Scientist: The binder covers the N-terminal stretch and neighbouring helices of tRNA CCA-pyrophosphorylase, a surface mixing hydrophobic and polar side chains.

The target is: MSTRITPLQVYKLLPGTNCKKCGTTCMGFAMKLINRQARIEDCPLLTSDPKYAGKLAELTKLLAPLISASETLVNIDLDKCIGCGNCVIACPANVVLDTRAGKGLNPLSDEVLWLVEDGKIKVLHLEKCRRYPPHRMNCNVCELVCYSEAIKVVA

The starting minibinder is: DDEIVEEIVEEVVEIVKENKGEDKEEIIEFAKATVKHEIETSGDTTTTTEEMIEKVIAKIEEAID

Folding the sequences together gives this model.
């Protein structure tokens, strides 16, 4: 089961009134929340009307991983990382940057997105990730191959 | 696969009806993002995903009109 945060999940926790006090429709607000272009507090109905208190609590819980995530919306828990290198050799960006990754080997170049060093994943160039803004492709390869579940795509 | 698509379409179409008169491009972008995230997190292939997205968007465009 994916733990990704989706626009539909966020929308269901908004009032749905389209009052536009946050500057957009509730659909637009959901999209802005996921892209980290808005905060929950920007919706005055959620923060001031007691009938939305339950939705506010659930939305806060839902979005917590998103707020702490990197620019690619990928979280890495180094405590869970076992240094297997699956994400390094499977990463489309890495494979293009260093052909050793495409052959199942740890990169030798410092120009790659990441490599294994000292038994753990080490990020060198986060901006090389296909998920990096502004393009922000919807890639999840690293999550799919990380069997220790150290890598999670949050949105 | 088809059951998941139908559930997504029904929920999004209901949202579209609640937002009649709003920006059609915003509705389509919201629906596209939702469908893409739901289908790709289910483990479907990219080819299947693209066909499902097109099918869902076509149904949503009908609901707007």
């Amino acid at each position: 089961m994916s733990t990704r945060i989706t626009p539909l999940q966020v929308y269901k926790l908004l009032p749905g009134t389209n009052c536009k006090k946050c500057g957009t429709t509730c659909m637009g607000f959901a999209m802005k929340l996921i892209n980290r272009q808005a905060r929950i507090e920007d919706c005055p109905l959620l923060t001031s009307d007691p009938k939305y208190a339950g939705k506010l609590a659930e939305l806060t819980k839902l979005l917590a991983p998103l707020i702490s995530a990197s620019e690619t919306l990928v979280n890495i828990d180094l405590d869970k990382c076992i240094g297997c290198g699956n994400c390094v050799i499977a990463c489309p960006a890495n494979v293009v940057l260093d052909t050793r990754a495409g052959k199942g080997l740890n990169p030798l170049s410092d120009e790659v997105l990441w490599l294994v060093e000292d038994g753990k994943i080490k990020v060198l160039h986060l901006e090389k990730c296909r998920r990096y803004p502004p393009h922000r492709m919807n890639c999840n390869v690293c999550e799919l191959v990380c069997y220790s579940e150290a890598i999670k795509v949050v949105a | 696969d088809d059951e998941i698509v139908e559930e997504i379409v029904e929920e999004v179409v209901e949202i579209v009806k609640e937002n009649k008169g709003e920006d059609k491009e915003e509705i389509i972008e919201f629906a596209k993002a939702t469908v893409k995230h739901e289908i790709e997190t289910s483990g479907d292939t990219t080819t299947t995903t693209e066909e499902m997205i097109e099918k869902v968007i076509a149904k949503i465009e009908e609901a707007i009109d």

Colleague: All structures and binding effects here are computed, with no experimental measurements. Each variant edits the best binder so far, the parent sequence, and replaces it only by ranking higher.

Scientist: Binder loop residue N19 hydrogen-bonds to target Y11 and N18 and touches M27. How does N19W rank against the parent sequence?

Colleague: Below it in predicted binding. No reliable complex emerges; tryptophan may be too bulky for this polar site.

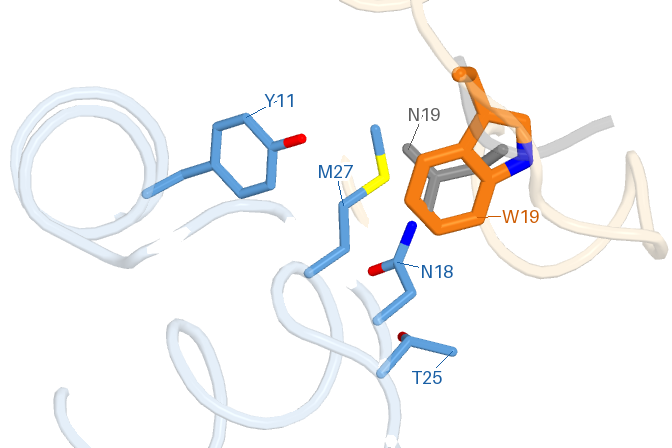
N19W near target Y11, N18 and M27, with the old side chain gray, the new one orange and target residues blue. Each close-up shows one of several predicted models, with close polar atoms joined by dashes; the text goes by what most predictions agree on, which may be fewer bonds.

Scientist: V12, in the binder's first helix, makes no lasting target contact. Does V12L leave affinity intact?

Colleague: Predicted affinity actually increases, so we keep it. Leucine makes no lasting contact either; it may stabilize the binder's own helix or core.

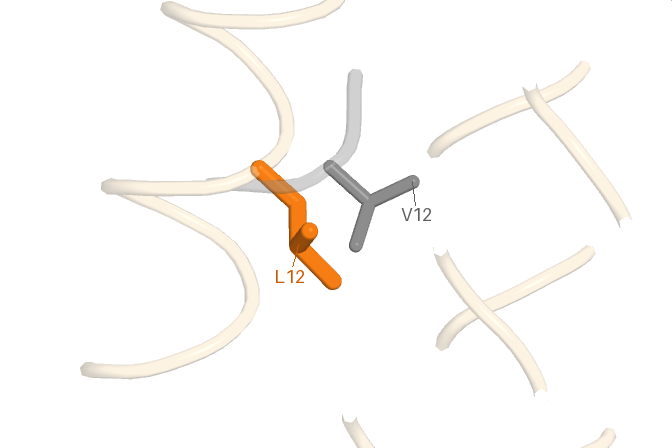
V12L, with no target residue close enough to draw.

Scientist: In the second helix, E26 hydrogen-bonds to target T25 and the G28 backbone, K36 grazes N138, and H37 bonds to the I5 backbone and contacts T6, P7 and A155. Does E26M+K36R+H37L bind more tightly?

Colleague: Yes, by prediction, and all three carry forward. M26 lies against target M27 and G28, R36 still grazes N138, and L37 meets R4 and T6. Nonpolar packing may outweigh the lost hydrogen bonds, but no edit earns individual credit.

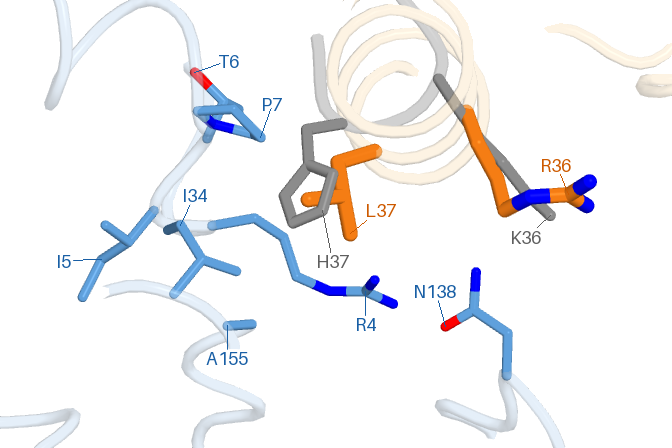
H37L and K36R near target R4, T6 and N138.

Scientist: Binder T41 rests on target S2. Would T41N help or hurt?

Colleague: It is predicted to help, and stays. Asparagine contacts target T3 and R4 and hydrogen-bonds to the R4 backbone, so its amide probably secures the target's N-terminal loop.

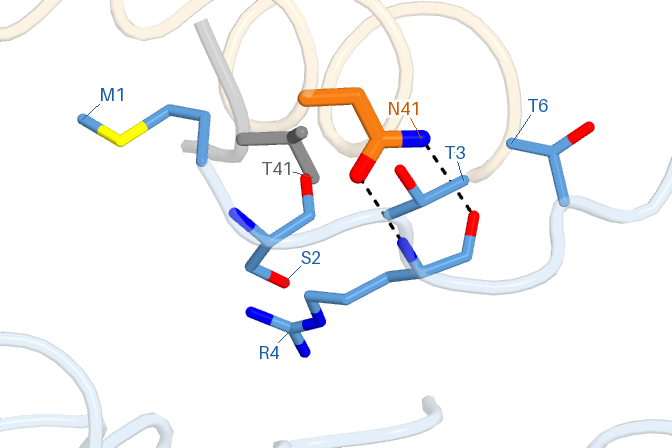
T41N near target S2, T3 and R4.

Scientist: Binder M26 contacts target M27 and G28, E29 grazes M31, and E40 salt-bridges R4 and hydrogen-bonds to N138. Is M26Y+E29M+E40Y an improvement or a regression?

Colleague: A predicted regression. Y26 and M29 both pack against target M31, and Y40 hydrogen-bonds to E143. Losing the R4 salt bridge may cost more than these contacts supply.

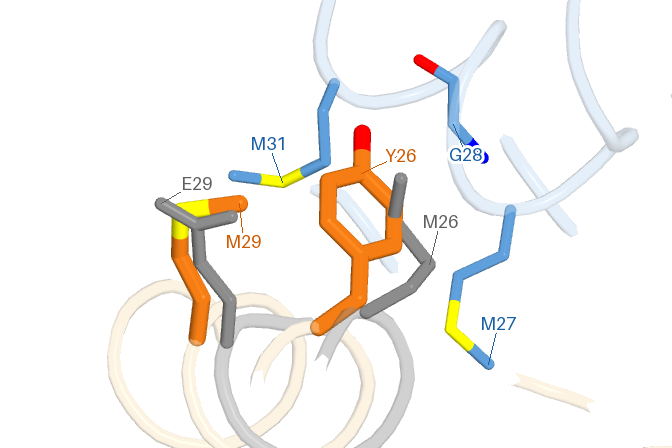
M26Y and E29M near target M27, G28 and M31.

Scientist: Binder E11 touches target L8 and salt-bridges K12, E22 hydrogen-bonds to T25, and I27 meets M27. Where does E11A+E22D+I27L rank?

Colleague: Below the parent sequence in modelled binding. The contacts with target L8 and M27 survive, but A11 cannot pair with K12 and the shorter D22 hardly reaches T25. Either polar loss could matter.

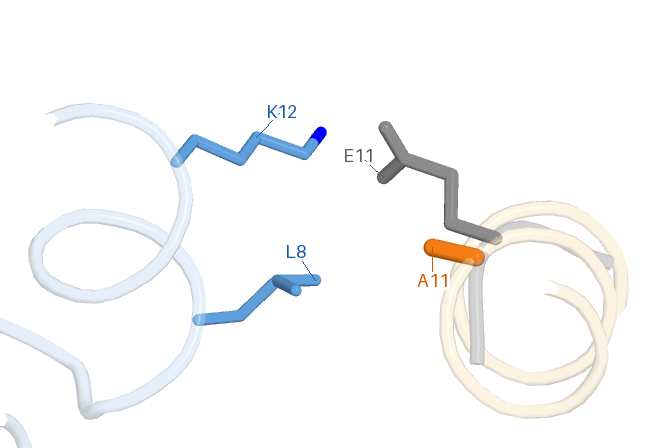
E11A near target L8 and K12.

Scientist: I15, in the binder's first helix, leans on target Y11. Does I15V preserve affinity?

Colleague: Yes, predicted affinity is intact, so the parent sequence stands. Valine still reaches that ring, apparently making the extra carbon dispensable.

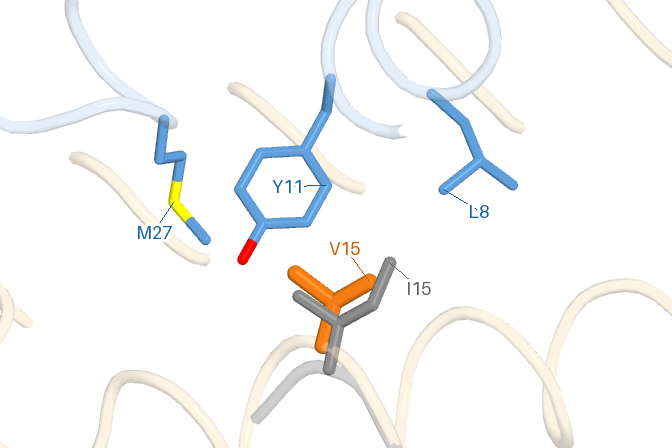
I15V near target L8, Y11 and M27.

Scientist: Binder I15 touches target Y11, N19 bonds to Y11 and N18, and M26 covers M27 and G28. Does I15M+N19R+M26F bind more tightly?

Colleague: No, predicted binding is far weaker. Those contacts persist, M15 and R19 also reach target M27, and R19 bonds to the G16 backbone. The contacts don't explain the drop, though crowding is possible.

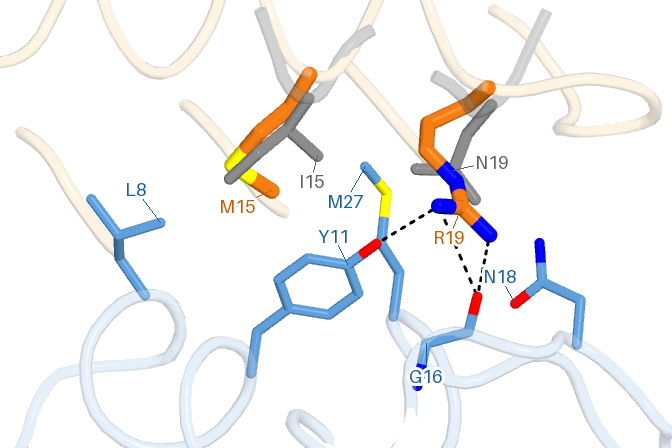
N19R and I15M near target Y11, G16, N18 and M27.

Scientist: Binder I15 sits on target Y11, E29 skims M31, and A33 touches P7. Would I15V+E29K+A33K help or hurt?

Colleague: Help, the predictions say, and it becomes the parent sequence. V15 keeps its contact, K29 packs against target M31, and K33 against P7. Since I15V alone is neutral, the lysines probably contribute, perhaps through their long nonpolar stems, though neither is isolated.

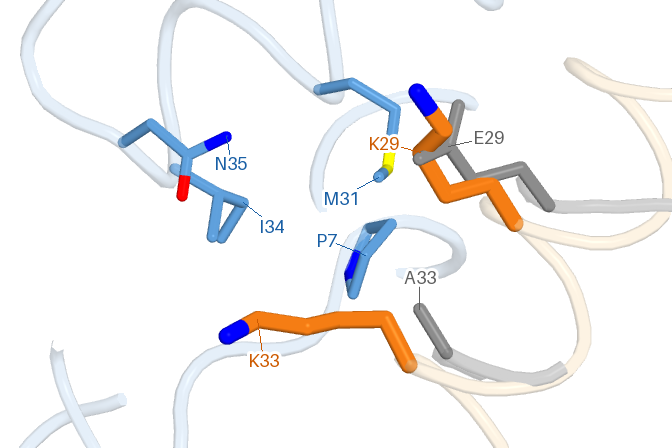
A33K and E29K near target P7 and M31.

Scientist: Binder E11 pairs with target K12, E22 bonds to T25, and F30 nestles among P7, L8, Y11, M27 and M31. Is E11R+E22D+F30Y an improvement or a regression?

Colleague: A large predicted regression, with no dependable binding arrangement. Arginine could repel target K12, aspartate could fall short of T25, and tyrosine could bury a hydroxyl in a hydrophobic pocket. These possibilities aren't separated.

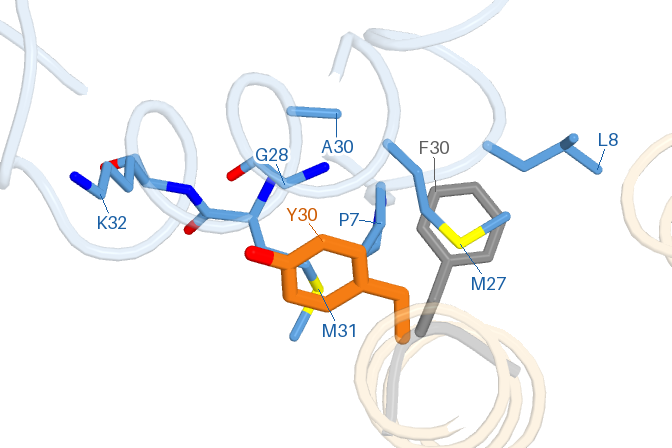
F30Y, overlaid on the earlier design's pose, near target P7, L8, M27 and M31.

Scientist: E14, in the binder's first helix, has no persistent target partner. How does E14K rank?

Colleague: Level in predicted binding, so it isn't adopted. Lysine finds no partner either, which probably makes the charge reversal harmless.

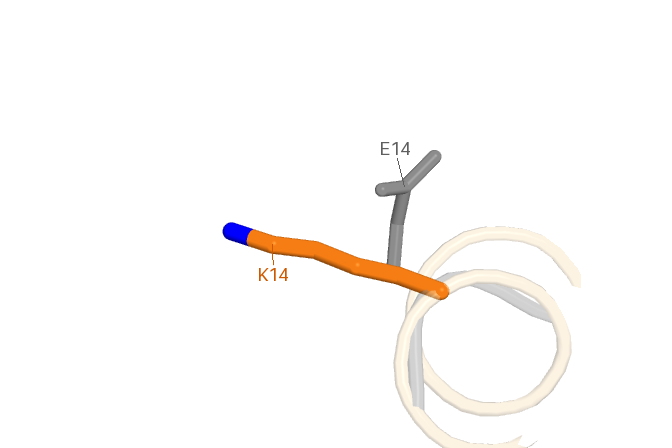
E14K, with no target residue in drawing range.

Scientist: Binder E14, third-helix T48 and terminal D65 all lack stable target contacts. Does E14K+T48S+D65N leave affinity intact?

Colleague: Yes, computed affinity holds, and the parent sequence remains. The replacements also stay off the interface.

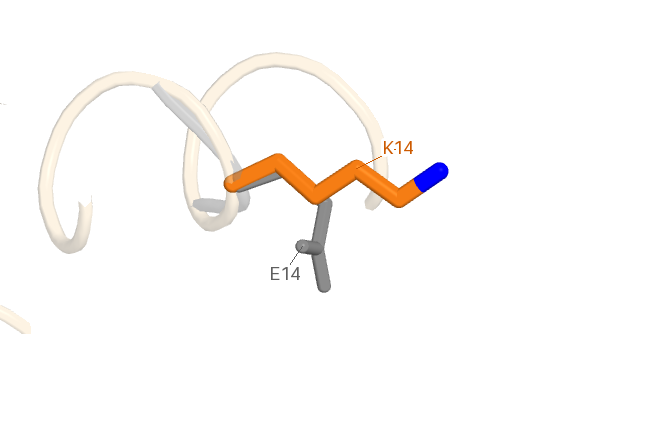
E14K in the combined variant, with no target residue near enough to show.

Scientist: Does D65N alone, at that uninvolved end of the binder, tighten binding?

Colleague: No, predicted binding is essentially unchanged, so we leave it out. Asparagine doesn't engage the target, and the charge there seems unimportant.

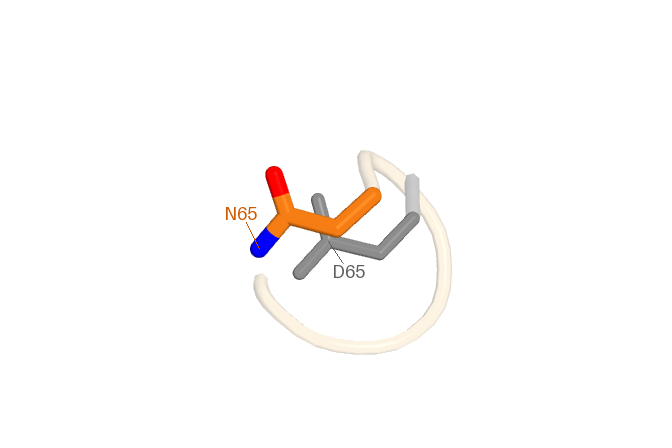
D65N, with no target residue close enough to appear.

Scientist: Binder N19 still bonds to target Y11 and N18 and touches M27. Would N19K help or hurt?

Colleague: It is expected to hurt. Lysine holds none of those contacts. With tryptophan and the arginine-containing variant also ranking lower, a compact amide seems to fit best.

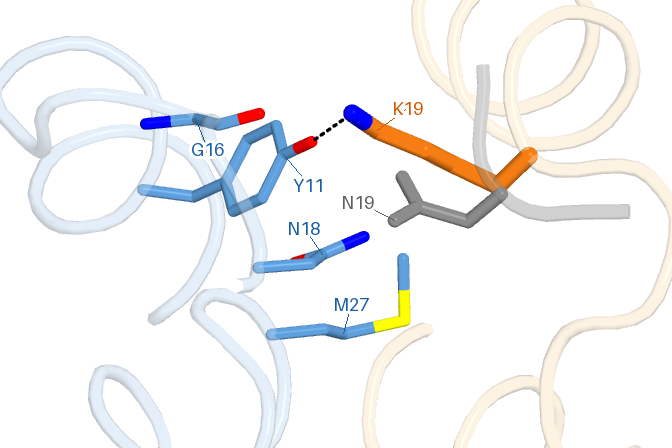
N19K near target Y11, N18 and M27.

Scientist: Binder E7 in the first helix, G21 in a loop and T49 in the third helix have no regular target contacts. Is E7K+G21E+T49I an improvement or a regression?

Colleague: Neither; it is predicted to perform on par and isn't kept. None of the replacements settles against the target, which likely explains the tie.

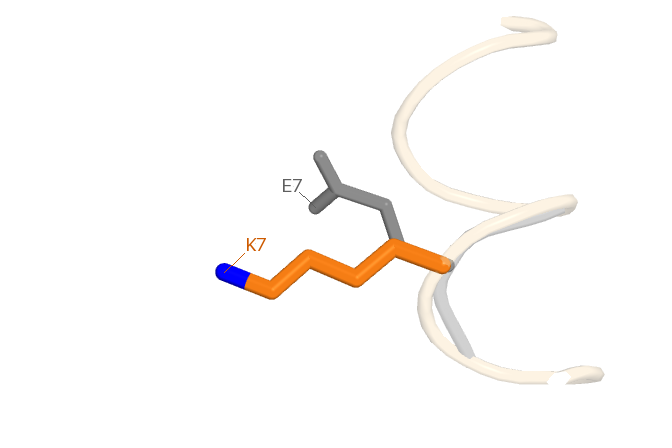
E7K, with no target residue nearby to draw.

Scientist: Binder V15 contacts target Y11. Where does V15L rank?

Colleague: Level in modelled binding, so valine stays. Leucine also reaches target M27, while binder E18 loses its hydrogen bond to target Y11. Those changes may offset each other.

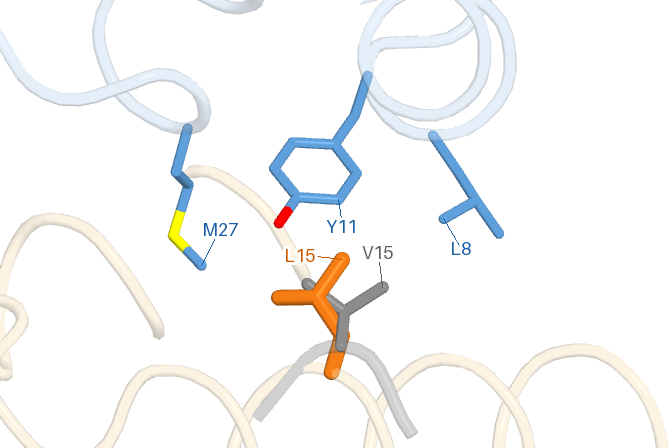
V15L near target L8, Y11 and M27.

Scientist: E6, early in the binder's first helix, doesn't engage the target. Does E6D preserve affinity?

Colleague: Yes, as predicted affinity goes, and the parent sequence is unchanged. Aspartate keeps the charge and likewise finds no target partner.

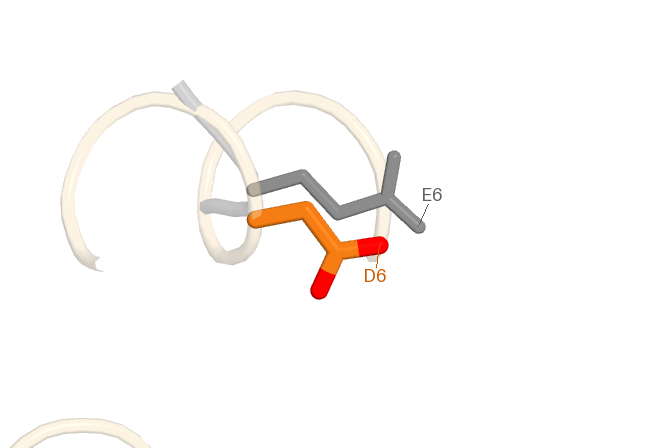
E6D, with no target residue within drawing distance.

Scientist: Binder L12 has no stable target contact, R36 rests on target N138, and E40 salt-bridges R4. Does L12A+R36V+E40M bind more tightly?

Colleague: No, computed binding is much weaker. V36 still touches target N138, and M40 meets R4 and N138, but the salt bridge is gone. Alanine may also remove the internal support that leucine seems to give.

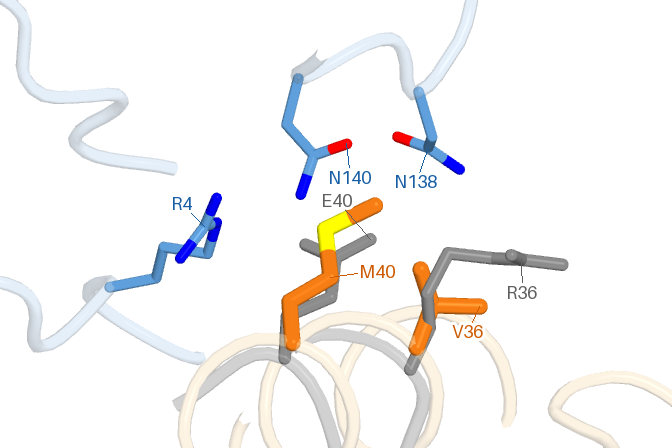
E40M and R36V near target R4, N138 and N140.

Scientist: Binder E11 and E40 pair with target K12 and R4, respectively, while L37 contacts R4, T6 and A155. Would E11Q+L37I+E40Q help or hurt?

Colleague: Hurt, by prediction. Both salt bridges become neutral hydrogen bonds, I37 trades target A155 for I5, and binder K33 comes near the like-charged target R4. Weaker charge complementarity is plausible, though isoleucine may contribute.

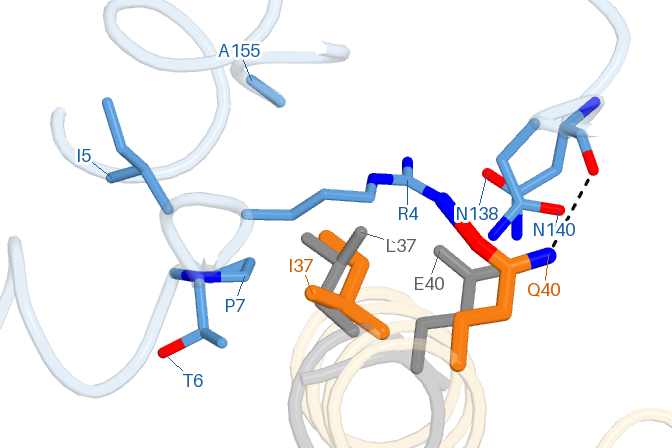
L37I and E40Q near target R4, I5, T6 and A155.

Scientist: Which design is best overall?

Colleague: The one carrying V12L+I15V+E26M+E29K+A33K+K36R+H37L+T41N. Its predicted binding is far better than the starting design's, with a confidently modelled interface.

Its sequence is: DDEIVEEIVEELVEVVKENKGEDKEMIIKFAKKTVRLEIENSGDTTTTTEEMIEKVIAKIEEAID

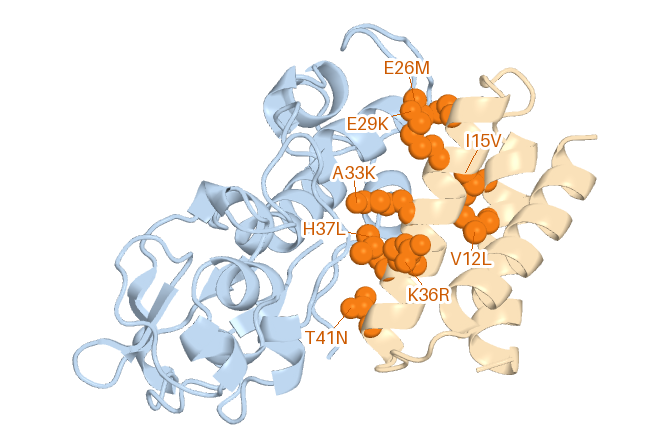
The whole final complex, with the target pale blue, the binder pale orange and side chains differing from the start as orange spheres.

Scientist: What does this target want from a binder?

Colleague: The predictions favor a hydrophobic centre with polar anchors around it. Binder F30 fills the patch formed by target P7, L8, Y11, M27 and M31. Around it, M26 and I27 cover target M27, L37 lies on R4 and T6, and valine, isoleucine or leucine at binder position 15 meets target Y11. Lysines at binder positions 29 and 33 and leucine at 12 belong to the favored design too.

For anchors, they favor asparagine at binder position 19 for target Y11 and N18, asparagine at 41 for the N-terminal backbone, and glutamates at 11, 22 and 40 for target K12, T25 and R4. The case for the glutamates and F30 rests on combined edits.

They argue against large side chains at binder position 19 and, less directly, against removing those salt bridges, shortening E22 or placing aromatics at 26. Additional contacts alone do not ensure better predicted binding.